A minibinder for a glyoxalase superfamily enzyme

The surface in question was a helical stretch near the target's C-terminus, together with the strands and loop beside it. The target was a glyoxalase superfamily enzyme, possibly 3-demethylubiquinone-9 3-methyltransferase, or one domain of it. Nothing here was measured: structures and outcomes alike were computed.

Target sequence: MQKITPFLWFDDNAEEAVAFYRTLFKDSCVDSVMPGSGGKAMGLSFTLEGQSFMALNGGPVYQLTPAFSMYVNCETQEEVDRYWSALGEGGKEQRCGWLVDRFGLSWQIIPKSLSAMLQDSDCVRAARVMQAMMTMGRIDIAALQAAFDGA

Starting binder sequence: RLSEEAREKLAAQIELVKILEAILESEDDDDEEIKEELEYLKELSESIKTEDEVERYSSLAREVSPRFIFR

Here is the predicted structure of the unmutated complex.
Amino acid sequence: MQKITPFLWFDDNAEEAVAFYRTLFKDSCVDSVMPGSGGKAMGLSFTLEGQSFMALNGGPVYQLTPAFSMYVNCETQEEVDRYWSALGEGGKEQRCGWLVDRFGLSWQIIPKSLSAMLQDSDCVRAARVMQAMMTMGRIDIAALQAAFDGA
Amino acid sequence: RLSEEAREKLAAQIELVKILEAILESEDDDDEEIKEELEYLKELSESIKTEDEVERYSSLAREVSPRFIFR
Repeated sequence: MQKITPFLWFDDNAEEAVAFYRTLFKDSCVDSVMPGSGGKAMGLSFTLEGQSFMALNGGPVYQLTPAFSMYVNCETQEEVDRYWSALGEGGKEQRCGWLVDRFGLSWQIIPKSLSAMLQDSDCVRAARVMQAMMTMGRIDIAALQAAFDGA
Repeated sequence: RLSEEAREKLAAQIELVKILEAILESEDDDDEEIKEELEYLKELSESIKTEDEVERYSSLAREVSPRFIFR
């Protein structure tokens, strides 16, 4: 049993949000539902890819912000494209692999190699990757590699 | 007098600031705080003489760039 669980505040659509996330992440489940009134849950607990969460239908007093985000490690351009397209639908695509989904949750859709490129000991290579990344919304791995290599 | 490595690092960071300025202009953004910070970085880049100043410029430029993600 985990001692610390991320807890997400939604207005009144936590159930819809969780159902949507489960269509995208294969290893997922709803672990429990706290009943509410009016046919809506008060809250849920759920798991995505081995990470537990809790969600609340807490009303409009609080909103999710980019100060918290879901970091998705992607292996391939196909994975980047798939998560970006699905999560971005009805939401807002931003720069550098960031987006806000239609439920207000922020996501980073990031290829595994980007972190290593940005942390490279050659500061000129890292700077070129940063420059390229700042021109992107959805991350283009080939373009990052080209910038890293000096092309 | 700057080393070749420091000059290359400075040039790379100046180019980053130009990209950020272009993004700001293309989006017709009215964020005066970011505009002032970019203007300051532009003026600072014209007077850099030491490697410590290159490092400070680089640090400031990197501090500004994350603010463009959410525009």

This 71-residue minibinder began without a reliable pose on the target. Each step changed the best design so far, the current lead, and was compared with it. Substitutions always refer to the binder.

Step 1. L16F enlarged a leucine in the first helix, whose partners were still unknown. Predicted affinity fell, and the substitution was dropped. The pose remained uncertain, so no contact could explain the loss.

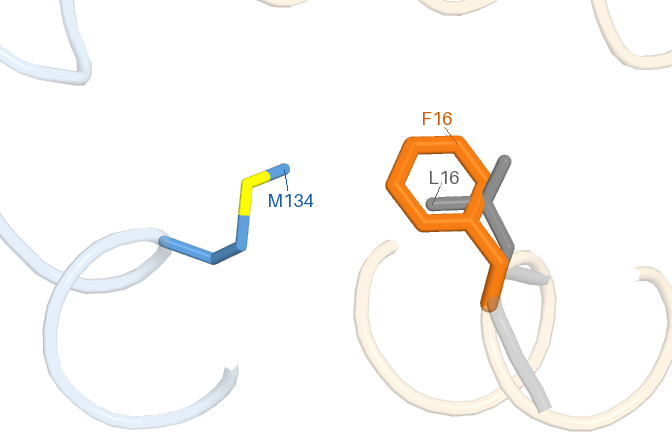
L16F near target M134, with the old binder laid onto the new pose; in close-ups the old side chain is gray, the new one orange and target residues blue. These views use one predicted model apiece and draw its polar contacts as dashes; some don't hold up in repeat predictions, and the text doesn't count them.

Step 2. Q13H and I23V changed two first-helix residues with no established contacts. The prediction hardly moved, and neither was kept. H13 did rest against target A127, and V23 against target R95, but these contacts brought no evident gain.

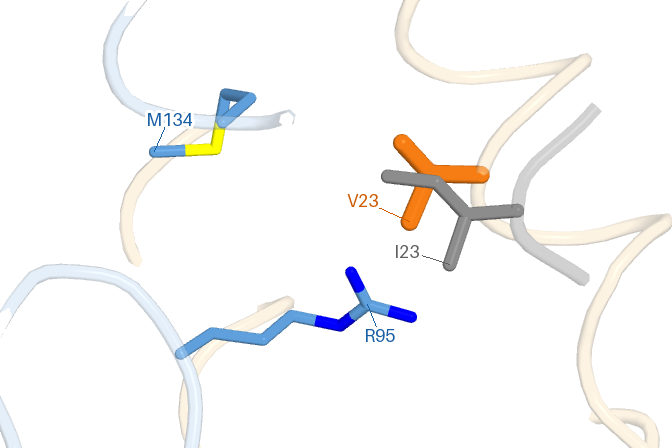
I23V with target R95 and M134.

Step 3. E36G removed a second-helix glutamate that had no known partner. The variant scored level with the current lead and was set aside. G36 made no lasting contact with the target.

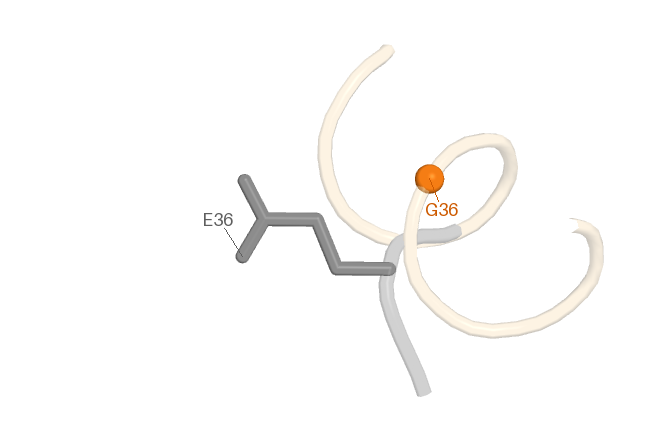
E36G, with no target residue close enough to draw.

Step 4. S58V put a branched, nonpolar side chain in the third helix, replacing a serine with no defined contacts. Predicted affinity was essentially unchanged, and serine stayed. The binder still had no dependable placement.

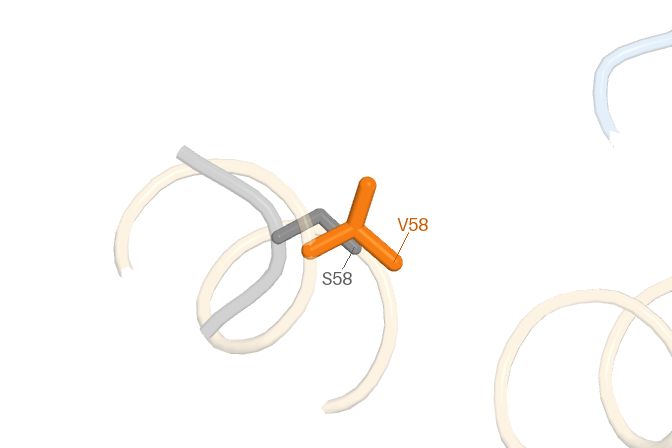
S58V, with no target residue within drawing range.

Step 5. A12Y exchanged a small first-helix residue, its partners undetermined, for a large aromatic one. It came out behind in the prediction and was discarded. Crowding was conceivable, but the pose was too uncertain to tell.

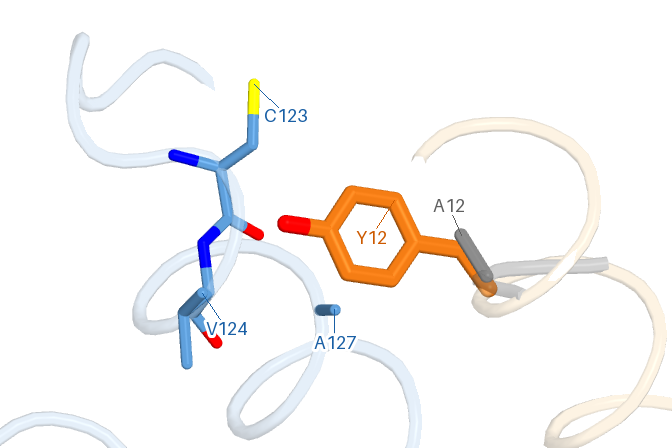
A12Y near target C123, V124 and A127, with the old binder laid onto the new pose.

Step 6. P66L replaced a third-helix proline that had no assignable contacts. Predicted affinity rose, and the variant became the current lead. The binder now had a credible pose, with L66 against target M130. Leucine probably offered methionine a good greasy partner, and removing proline may also have steadied the helix.

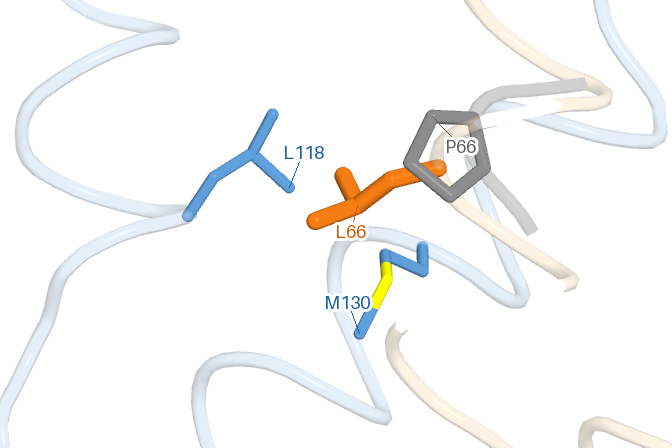
P66L with target L118 and M130, the old binder laid onto the new pose.

Step 7. S26M lengthened a first-helix serine that had no persistent target contact. The variant was expected to be a much weaker binder and was rejected. The pose became unreliable again, for reasons the contacts did not reveal. Even a residue without a partner could matter.

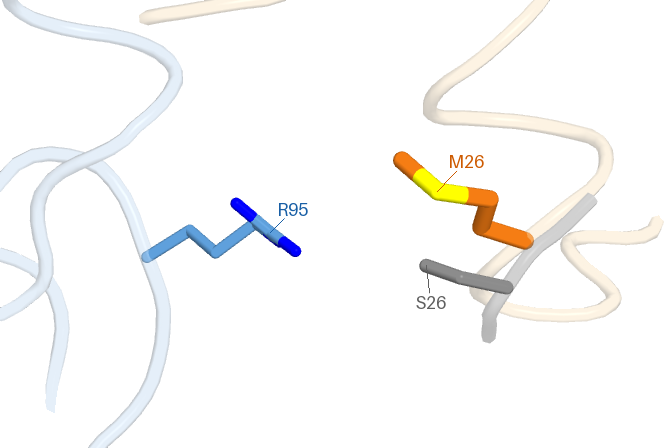
S26M near target R95.

Step 8. I23V returned on its own, trimming an isoleucine that lay against target R95 and M134. This time it came out ahead in the prediction and was carried forward. Valine kept both partners, so the contacts left the gain unexplained. Perhaps the shorter side chain fitted more comfortably once L66 was present; step 2 had lacked L66 and included Q13H.

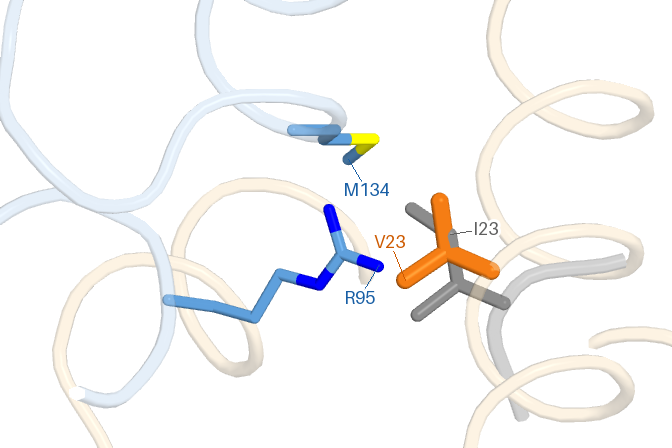
I23V beside target R95 and M134.

Step 9. E27L and R71L replaced charged residues with leucine. E27, in the first helix, had packed against target R95 and formed a salt bridge with it; the terminal R71 had made a backbone hydrogen bond to target W98. The pair scored below the current lead and was dropped. L27 still touched R95 but could not pair with its charge, and L71 only grazed W98. Either loss could have been responsible.

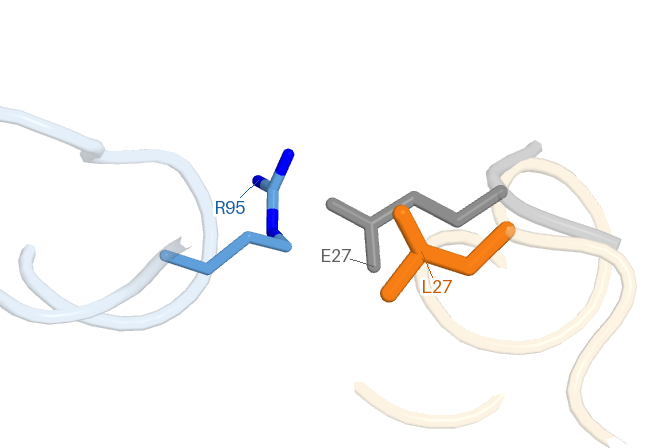
E27L with target R95.

Step 10. L16E put a charge where leucine had nestled among target M130, Q131 and M134. Predicted affinity fell sharply, and leucine stayed. No trustworthy pose remained, plausibly because burying a carboxylate between methionines is costly. Since phenylalanine had also lost, the position seemed to need the right shape as well as nonpolar character.

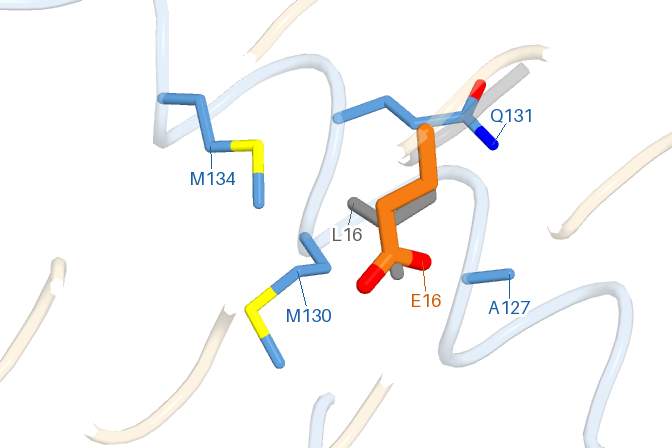
L16E with target A127, M130, Q131 and M134.

Step 11. R62K kept the positive charge of a third-helix arginine that hydrogen-bonded to the backbone of target L118. The variant was predicted to bind more weakly and was not kept. K62 lay against target M130 without that bond, suggesting that arginine's reach and guanidinium group mattered beyond charge alone.

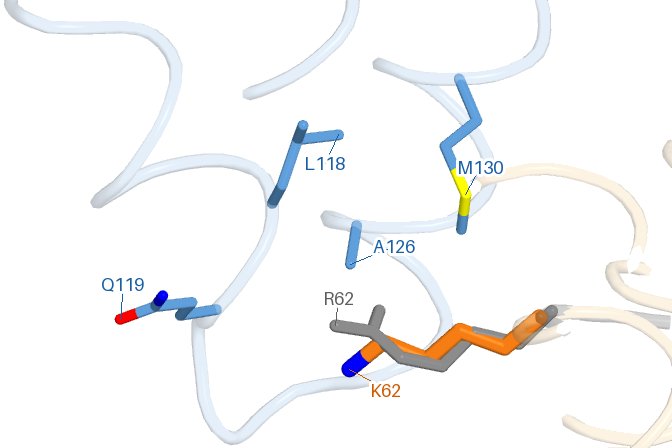
R62K with target L118, Q119, A126 and M130.

Step 12. Q13H and I19T altered the first helix, where Q13 had only brushed target C123 and A127, and I19 had packed against target Q131 and M134. Together they were predicted to bind more tightly, and both were adopted. H13 settled onto C123 and A127, while T19 touched Q131 and hydrogen-bonded to it. Binder L16 also reached A127, although binder A12 lost a backbone hydrogen bond to Q131 and binder E15 lost its packing there. Closer packing and a polar partner for glutamine may both have helped, but neither substitution was tested alone.

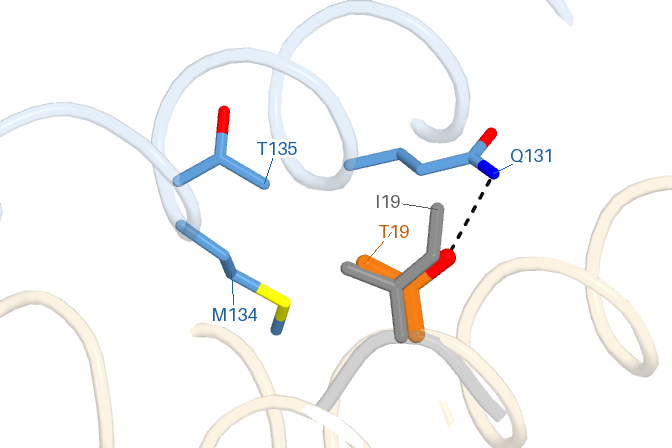
I19T with target Q131, M134 and T135.

Step 13. R62E reversed the charge of the arginine, which now touched target M130 as well as bonding to the L118 backbone. The outcome was a fall in predicted affinity, so arginine remained. Like lysine, glutamate contacted M130 but lacked the hydrogen bond, again pointing to that bond as the likely cause.

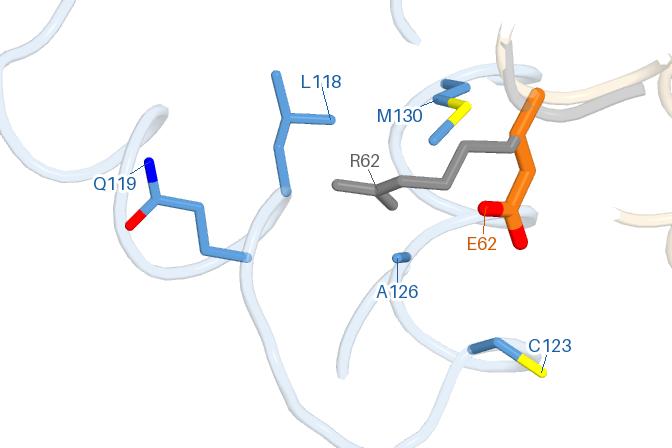
R62E with target L118, Q119, C123, A126 and M130.

Step 14. I69T made a third-helix residue smaller and more polar. Isoleucine had packed against target C96, M130, M133 and M134, with a backbone hydrogen bond to W98. The variant came out far behind in the prediction and was rejected. T69 retained only C96. Binder R62 and F70 both lost hold of target L118, and F70 now lay against W98. The isoleucine had apparently anchored this end of the binder among the methionines.

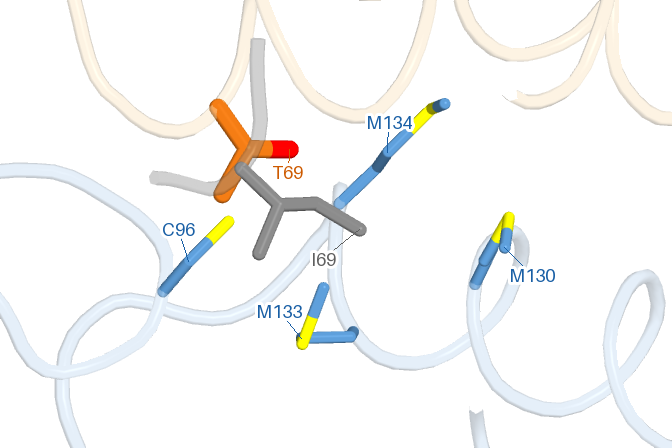
I69T with target C96, M130, M133 and M134.

Step 15. L24M and E27D changed the first helix at a leucine with no stable target contact and at the glutamate paired with target R95. The variant scored above the current lead and replaced it. M24 also lacked a steady partner, D27 kept the salt bridge without the packing, and binder V23 gained contact with target T135. A shorter acid may have let the helix sit closer, though the credit could not be divided between the substitutions.

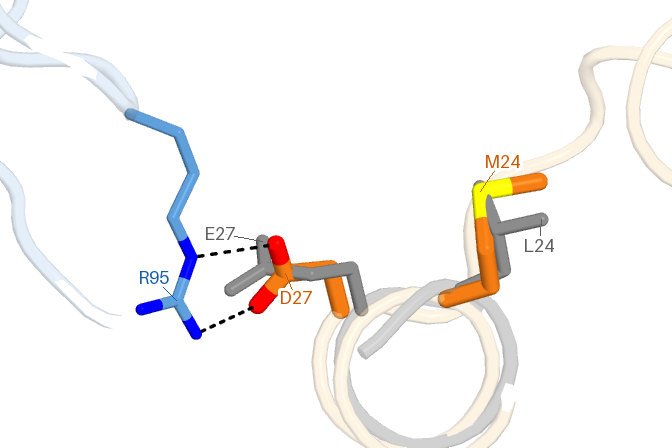
E27D and L24M, with target R95.

Step 16. E15S shortened a first-helix glutamate that skimmed target Q131, while E39A trimmed a second-helix glutamate with no regular partner. Predicted affinity stayed about the same, and neither was retained. S15 hydrogen-bonded to Q131 and A39 still had no partner. An added hydrogen bond did not guarantee a gain.

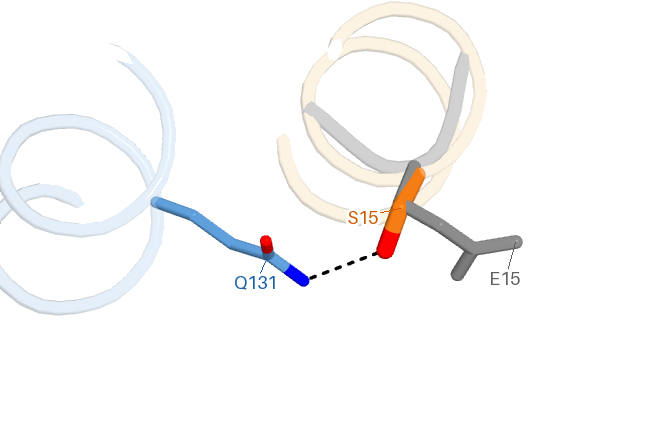
E15S with target Q131.

Step 17. E36G, again at a site without steady contacts, accompanied F68Y, which added a hydroxyl to a third-helix ring lying against target R95, C96 and M134. The prediction was close to a tie, and the current lead stood. G36 found no partner, while Y68 kept C96 and M134 but lost R95. Either aromatic ring seemed acceptable.

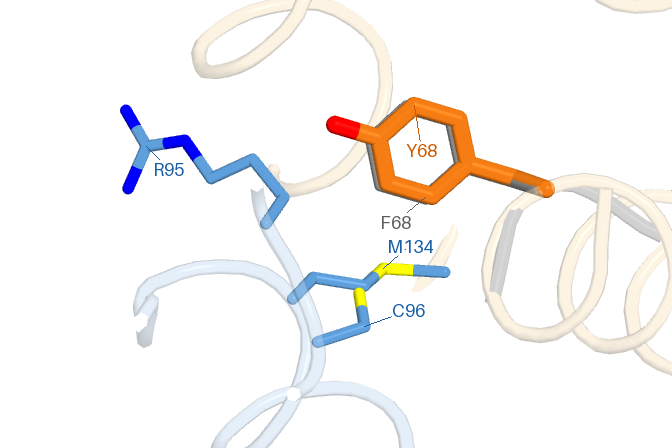
F68Y with target R95, C96 and M134.

The best design came from step 15 and carried Q13H, I19T, I23V, L24M, E27D and P66L. It had a confidently modelled interface and was expected to be a far stronger binder than the start.

Final binder sequence: RLSEEAREKLAAHIELVKTLEAVMESDDDDDEEIKEELEYLKELSESIKTEDEVERYSSLAREVSLRFIFR

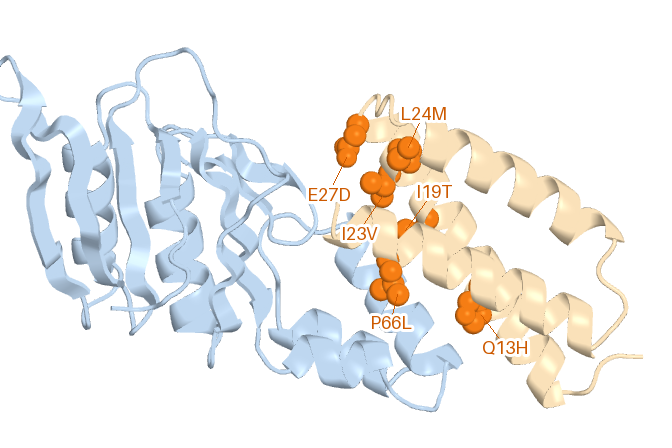
The final complex, with the target pale blue, the binder pale orange and side chains that differ from the start as orange spheres.

The predictions favored a binder that covered target M130, M133 and M134 with aliphatic side chains from its first and third helices. Binder L16 and I69 appeared central, joined by L66, L20 and the compact V23. An aromatic ring at binder position 68 lay over target C96 and M134, while binder F70 covered target L118.

Around that core, the predictions favored arginine at binder position 62 for the target's L118 backbone. They also favored, though only in paired substitutions, histidine at 13 against target C123 and A127, threonine at 19 for target Q131, and an acid at 27, preferably aspartate, for target R95.

The choices to avoid were charge or aromatic bulk at 16, threonine at 69, lysine or glutamate at 62, and proline at 66. Tyrosine at 12, methionine at 26 and the leucine pair at 27 and 71 also lowered predicted affinity, while the changes tried in the second helix offered no evident benefit.